The target is a DUF3888 domain-containing protein from Flavobacterium.

Target sequence: MKNILKISALIVLFINISCKAQQMVQTPNDVYKLKKNEQQFLNKPLRNLLKEIKPEIKSAFGTLSSVGYPSYFSFSFISSHELKQKKEGRKLIGLYVYVKEPVDEWDYGTRPKEIEFSWRKEDVEKYGNFTVVRIKVIERIED

Starting binder sequence: SEEEKEKSKKLKEALEDLKKKKDNPEEFSESSVGIEDLDDALDDKEGLEYVLNDFLLRNGFSYKEMLEAKEEFRKIIQ

Every structure and effect described here comes from a computed prediction, not a measurement.

## Candidate 1: positions 38 and 49

The binder receives L to W at position 38 and E to M at position 49. Its loop residue L38 rests against target Y32 and E139, while E49, in helix 2, hydrogen-bonds to target S66 and Y72.

Predicted affinity falls sharply, so the starting design remains the incumbent. W38 finds no stable partner, and M49 only grazes target Y72. Methionine cannot replace a carboxylate's hydrogen bonds, a likely cost, although the bulky tryptophan may contribute.

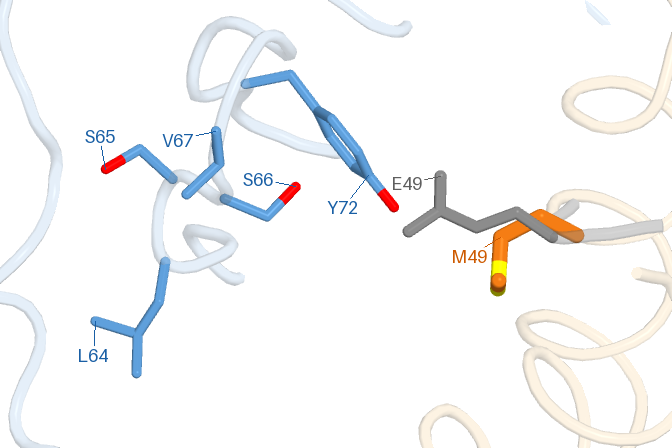
E to M at position 49 beside target S66 and Y72, with the old side chain gray, the new one orange and target residues blue. Only one of the repeated predictions is pictured each time, with dashes for its possible hydrogen bonds; the description keeps to bonds found in a majority of the models.

## Candidate 2: positions 45, 61 and 74

The edits are K to W at position 45, F to M at position 61 and R to E at position 74. Binder K45 touches target V67, the binder's loop residue F61 brushes target F117, and R74, in helix 3, lies against target S66.

The result is a predicted loss. All three replacements keep those contacts, but binder E49 loses a hydrogen bond to target S66. That indirect change may matter, though no single edit can be blamed.

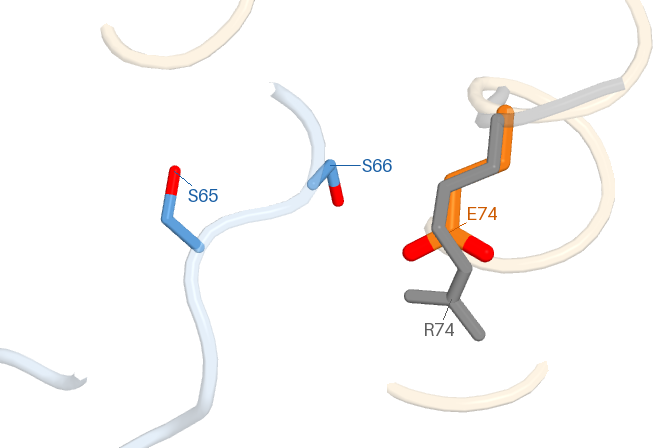
R to E at position 74, with target S65 and S66.

## Candidate 3: positions 36, 38 and 50

Three aspartates enter: E to D at position 36, L to D at position 38 and Y to D at position 50. Binder E36 pairs its backbone with target E139, and L38 touches target Y32 and E139. In helix 2, Y50 lies against target Y96 and I138 and hydrogen-bonds to Y98.

Predicted affinity holds about level, and the incumbent stays. The binder shifts, leaving D38 without a partner, while D36 and D50 form salt bridges to target K136 and R140, respectively. New charge pairs plausibly offset the lost contacts.

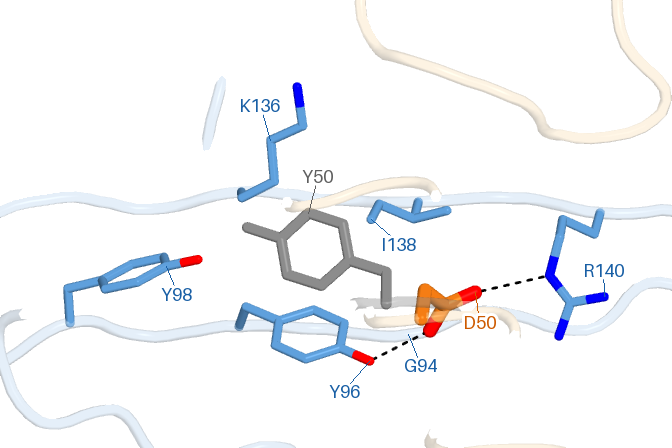
Y to D at position 50, with target Y96, Y98, I138 and R140.

## Candidate 4: positions 36, 44 and 54

This candidate combines E to K at position 36, D to E at position 44 and D to E at position 54. The backbone bond of binder E36 holds it near the equally negative target E139. In helix 2, D44 has no lasting contact, and D54 forms a salt bridge with target R140.

Predicted affinity rises, and all three edits pass into the new incumbent. Binder K36 keeps the backbone bond without the charge conflict. E44 remains unengaged, and E54 retains its bridge despite nearby target E142. Relief of repulsion at position 36 is an attractive explanation, but that edit is not isolated.

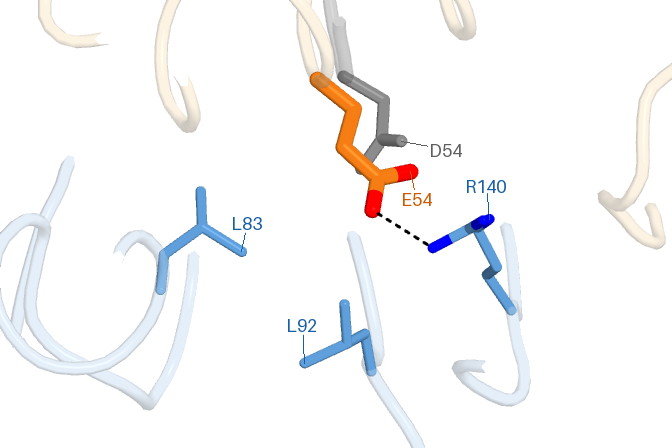
D to E at position 54, with target L83, L92 and R140.

## Candidate 5: positions 37, 38 and 74

Here the edits are D to E at position 37, L to F at position 38 and R to K at position 74. In the incumbent's loop, D37 bridges to target K136, and L38 touches target V137 and E139, pairing backbones with V137. Binder R74 meets target S66.

Predicted affinity barely moves, and nothing is kept. E37 touches target K136 without the salt bridge, F38 reaches target Y32 and K35 while keeping its backbone bond, and K74 still meets S66. Added aromatic contact may balance the missing charge pair.

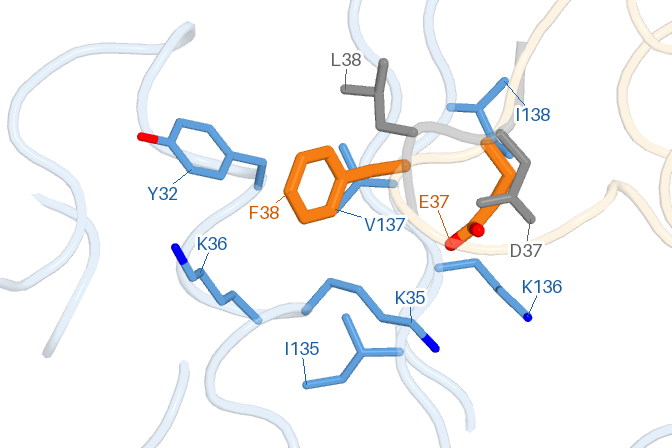
L to F at position 38 and D to E at position 37, with target Y32, K35, K136 and V137.

## Candidate 6: positions 39, 54 and 70

D to E at position 39 accompanies E to L at position 54 and K to E at position 70. Binder D39 touches target K35 from the loop, E54 pairs with target R140, and K70, in helix 3, hydrogen-bonds to target Y72.

A large predicted loss follows. The binder shifts, E39 disengages and L54 settles against target L83, though E70 keeps its hydrogen bond. Leucine cannot form a salt bridge, so losing the anchor on target R140 is a reasonable suspect.

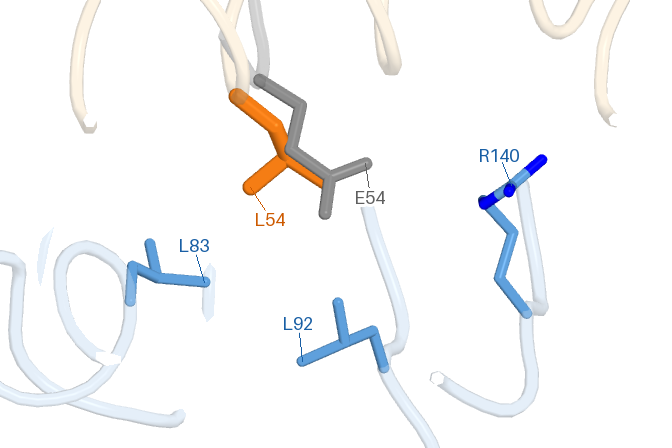
E to L at position 54, with target L83, L92 and R140.

## Candidate 7: positions 57 and 73

The edits are L to Y at position 57 and F to T at position 73. Binder L57, in helix 2, nestles against target F61 and F117, while F73, in helix 3, covers target S66.

Predicted affinity falls steeply. Y57 adds contact with target L83 and a hydrogen bond to S59, but neighboring binder R58 loses its bonds to target L83 and E142. T73 scarcely reaches S66. The larger tyrosine may displace its neighbor, while threonine probably covers too little surface.

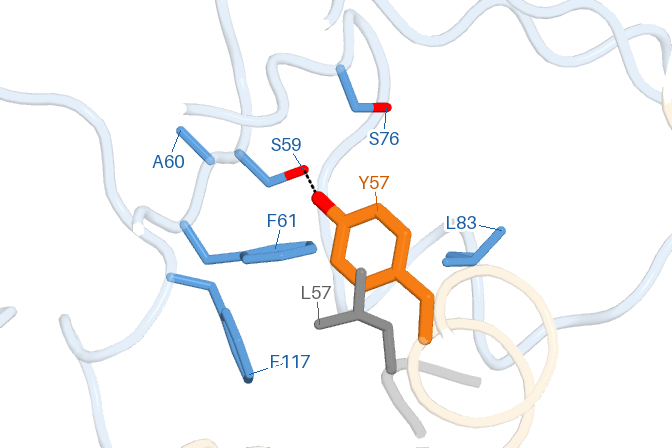
L to Y at position 57, with target S59, F61, L83 and F117.

## Candidate 8: positions 36 and 66

K to D at position 36 comes with M to R at position 66. Binder K36 pairs backbones with target E139, and M66, in helix 3, lies against target F61 and F117.

The predicted loss is large. D36 loses the backbone bond and puts negative charge beside target E139, and binder D37 loses its salt bridge. R66 bridges to target E116 but leaves F61. Both repulsion at the loop and a charge on the aromatic patch could hurt.

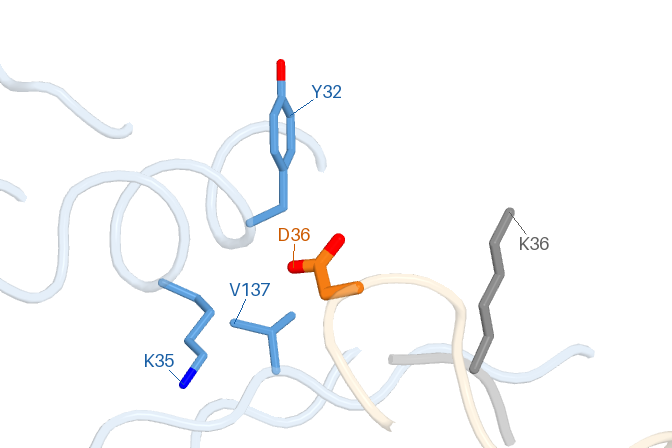
K to D at position 36, with the old binder laid onto the new pose beside target Y32, K35 and V137.

## Candidate 9: positions 67 and 73

Both edits sit in helix 3: L to I at position 67 and F to H at position 73. Binder L67 just reaches target T63, and F73 rests on target S66.

Predicted affinity falls. Both replacements keep their predecessors' contacts, and binder E46 even gains a salt bridge to target K136. The contacts do not explain this outcome.

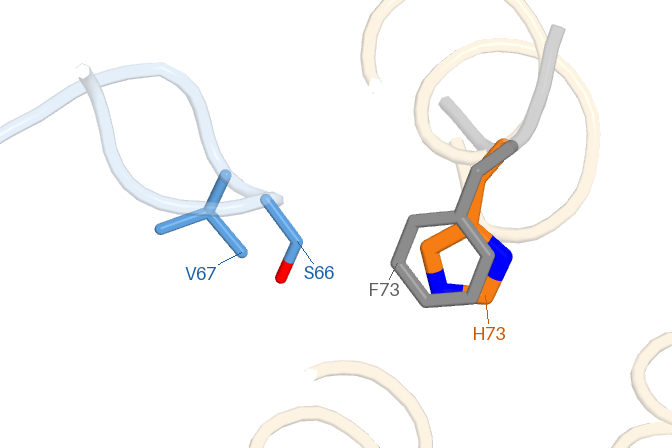
F to H at position 73, with target S66 and V67.

## Candidate 10: positions 35, 49 and 66

This set is I to T at position 35, E to T at position 49 and M to F at position 66. The binder's loop residue I35 touches target I138 and R140, E49 bonds to target S66 and Y72, and M66 meets target F61 and F117.

Predicted affinity falls a long way. F66 keeps both partners, T35 keeps only I138, and T49 loses its hydrogen bonds. As in candidate 1, binder F73 and R74 also leave target S66, suggesting that E49 holds this side of the interface together.

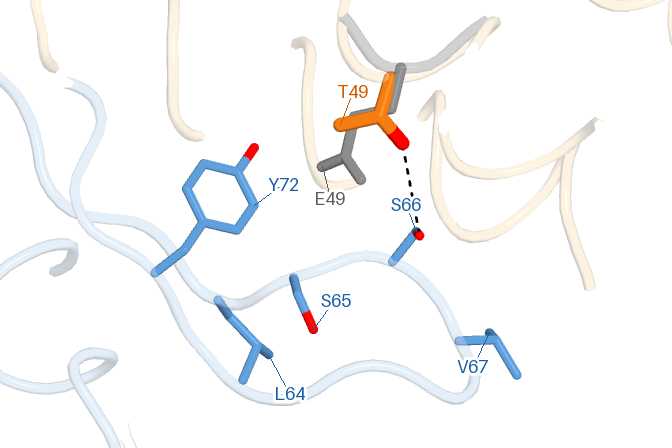
E to T at position 49, with target S66, V67 and Y72.

## Candidate 11: positions 34, 53 and 70

The binder takes G to Y at position 34, N to M at position 53 and K to N at position 70. Its loop residue G34 skims target R140. N53, in helix 2, touches target F61 and hydrogen-bonds to Y72 and Y96, and binder K70 also bonds to Y72.

This brings a predicted loss. Y34 stays peripheral, M53 keeps only target F61, and N70 makes glancing contacts. Removing hydrogen bonds to the target's tyrosines is the likeliest cost.

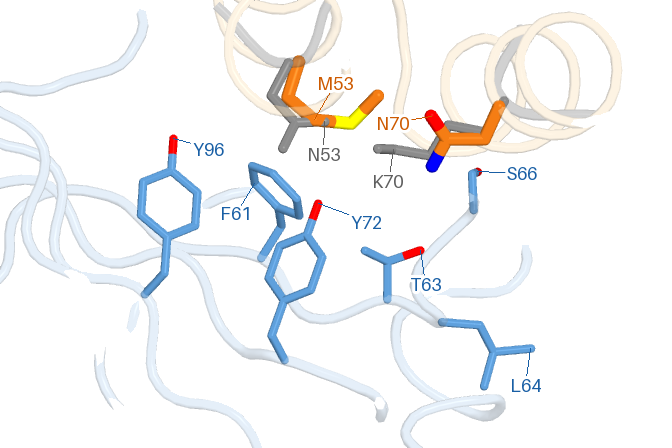
N to M at position 53 and K to N at position 70, with target F61, Y72 and Y96.

## Candidate 12: positions 35 and 74

The edits are I to L at position 35 and R to K at position 74. Binder I35 lies against target I138 and R140, and R74 against target S66.

Predicted affinity is essentially unchanged, and the incumbent stays. L35 and K74 keep the same partners, probably because each preserves the old residue's character, hydrophobic in one case and long and positive in the other.

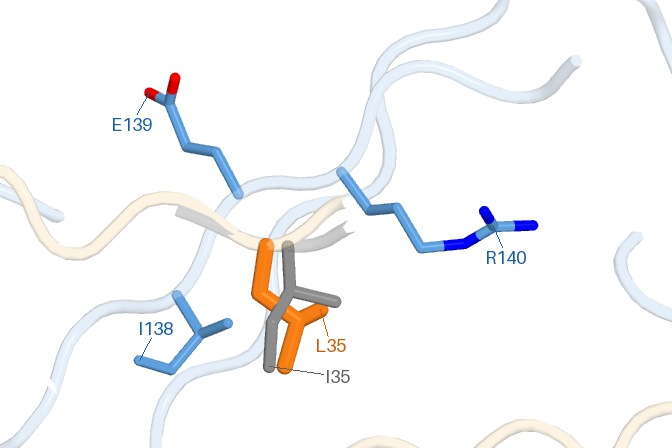
I to L at position 35, with target I138, E139 and R140.

## Candidate 13: positions 46 and 54

Helix 2 receives E to K at position 46 and E to I at position 54. Binder E46 touches target Y69 and bridges to R134, while E54 bridges to target R140.

The predicted loss is severe. The binder cannot be placed reliably, so no new contacts can be read. Chemistry suggests a reason: both acidic partners of these arginines disappear, and one becomes a potentially repelling lysine.

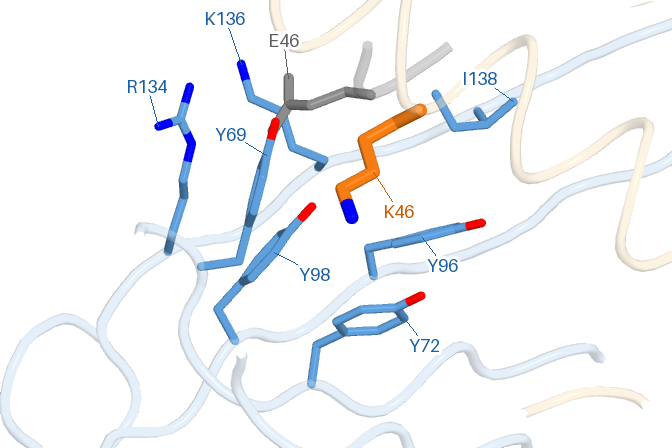
E to K at position 46, with target Y69, R134 and K136.

## Candidate 14: positions 37 and 38

D to E at position 37 is paired with L to V at position 38. Binder D37 bridges to target K136 and touches I138, while L38 contacts target V137 and E139.

A predicted gain makes this the incumbent, with both edits carried forward. E37 keeps the bridge and also lies along target K136, and V38 adds target Y32 while preserving the backbone bond to V137. Binder D39 and E46 gain salt bridges to target K36 and K136, respectively. E37 brings no predicted gain alongside F38 and K74 in candidate 5, so the compact valine may help the loop seat its acids.

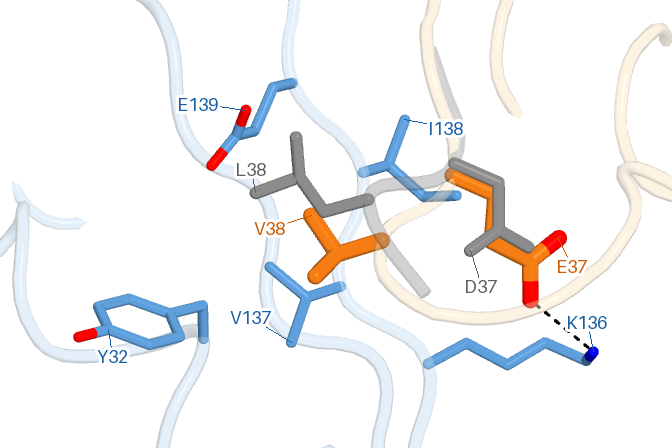
L to V at position 38 and D to E at position 37, with target Y32, K136, V137 and E139.

## Candidate 15: positions 37 and 42

The loop edits are E to D at position 37 and L to Q at position 42. Binder E37 engages target K136 and I138, while L42 only brushes I138.

Predicted affinity falls. D37 touches target K136 without a salt bridge, and binder D39 loses its own bridge, although Q42 hydrogen-bonds to K136. The shorter acid may reach less well in this loop, but the glutamine could share responsibility.

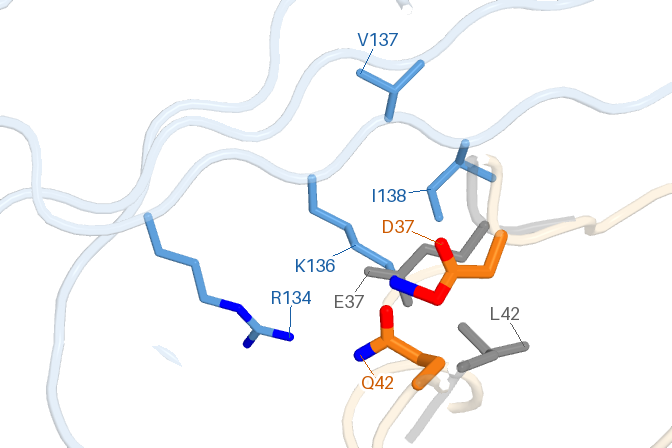
E to D at position 37 and L to Q at position 42, with target K136 and I138.

## Candidate 16: positions 39 and 50

D to V at position 39 joins Y to L at position 50. Binder D39 bridges to target K36, and Y50 rests on target Y96 and I138 while hydrogen-bonding to Y98.

A large predicted loss results. V39 merely grazes target V137. L50 touches target Y96, K136 and I138 but has no hydroxyl for Y98, and the binder's loop loses its backbone bond to target E139. Removing two polar anchors plausibly loosens the surrounding contacts.

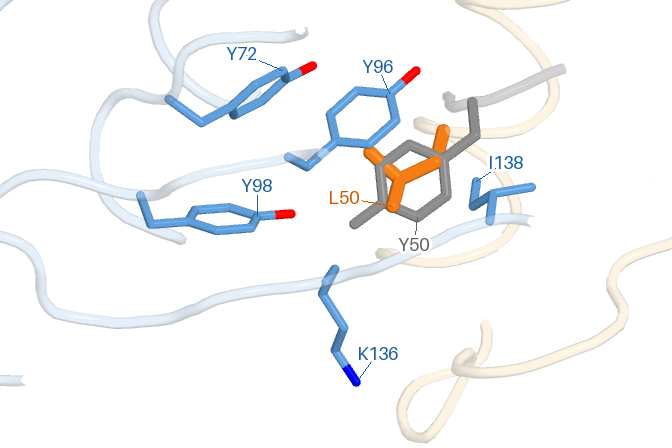
Y to L at position 50, with target Y96, Y98, K136 and I138.

## Candidate 17: positions 36 and 50

The edits are K to D at position 36 and Y to D at position 50. Binder K36 pairs backbones with target E139, and Y50 contacts target Y96, Y98 and I138.

Predicted affinity falls heavily. The binder shifts, D36 has no stable partner, and D50 touches only target Y96. Both aspartates are tolerated in candidate 3, but there they find salt bridges. Their absence here suggests that such compensation depends on the surrounding sequence.

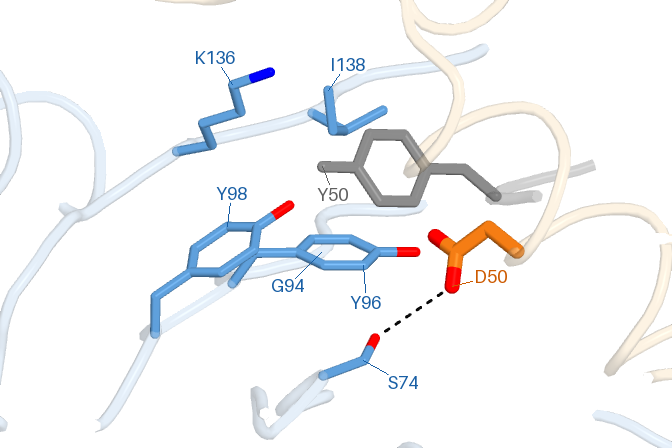
Y to D at position 50, with target Y96, Y98, K136 and I138.

## Candidate 18: positions 39 and 77

This pair is D to N at position 39 and I to L at position 77. Binder D39 bridges to target K36, and I77, in helix 3, touches target V67.

Predicted affinity stays about the same, and neither edit is kept. N39 only skims target Y32, K35 and K36, while L77 moves onto target S66. The salt bridge from position 39 thus appears dispensable, at least in this pairing.

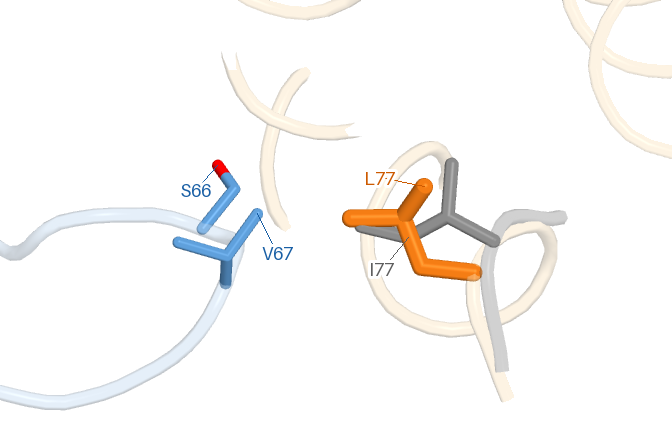
I to L at position 77, with target S66 and V67.

## What the target wants

Candidate 14 is the best design overall, with a large predicted gain over the start. It carries K36, E44 and E54 from candidate 4, plus its own E37 and V38.

Final binder sequence: SEEEKEKSKKLKEALEDLKKKKDNPEEFSESSVGIKEVDDALDEKEGLEYVLNEFLLRNGFSYKEMLEAKEEFRKIIQ

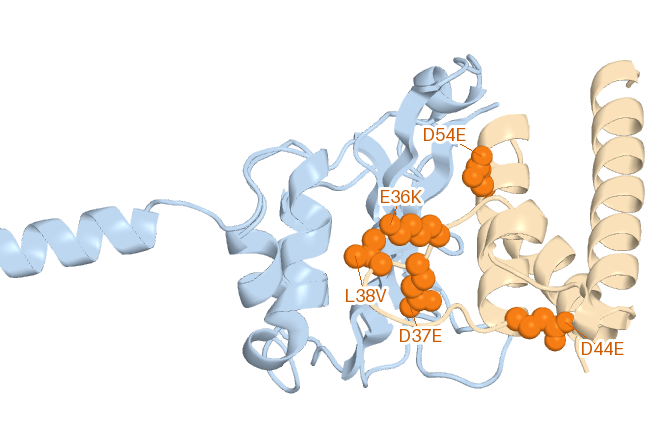
The final complex, with the target pale blue, the binder pale orange and side chains that differ from the start as orange spheres.

Because edits come in groups, preferences at single positions are inferences. The predictions favor acids facing the target's basic R134, K136 and R140, supplied by binder E37, D40, E46 and E54. They also favor a loop that pairs backbones with target V137 and E139, with isoleucine or leucine at binder position 35, lysine at 36 and a compact valine at 38.

Toward target S66, Y72, Y96 and Y98, the favored binder residues are hydrogen-bonding ones: E49, Y50, N53 and K70. Target F61 and F117 appear to suit hydrophobic L57 and M66, along with the unedited Y63, and phenylalanine is preferred at binder position 73. Positions 39, 74 and 77 tolerate some conservative swaps.

The predictions argue against hydrophobic replacements for binder E54, a positive charge at 46 and losing the hydrogen bonds of E49. Aspartate at 36 or removal of Y50 also looks costly unless new salt bridges compensate.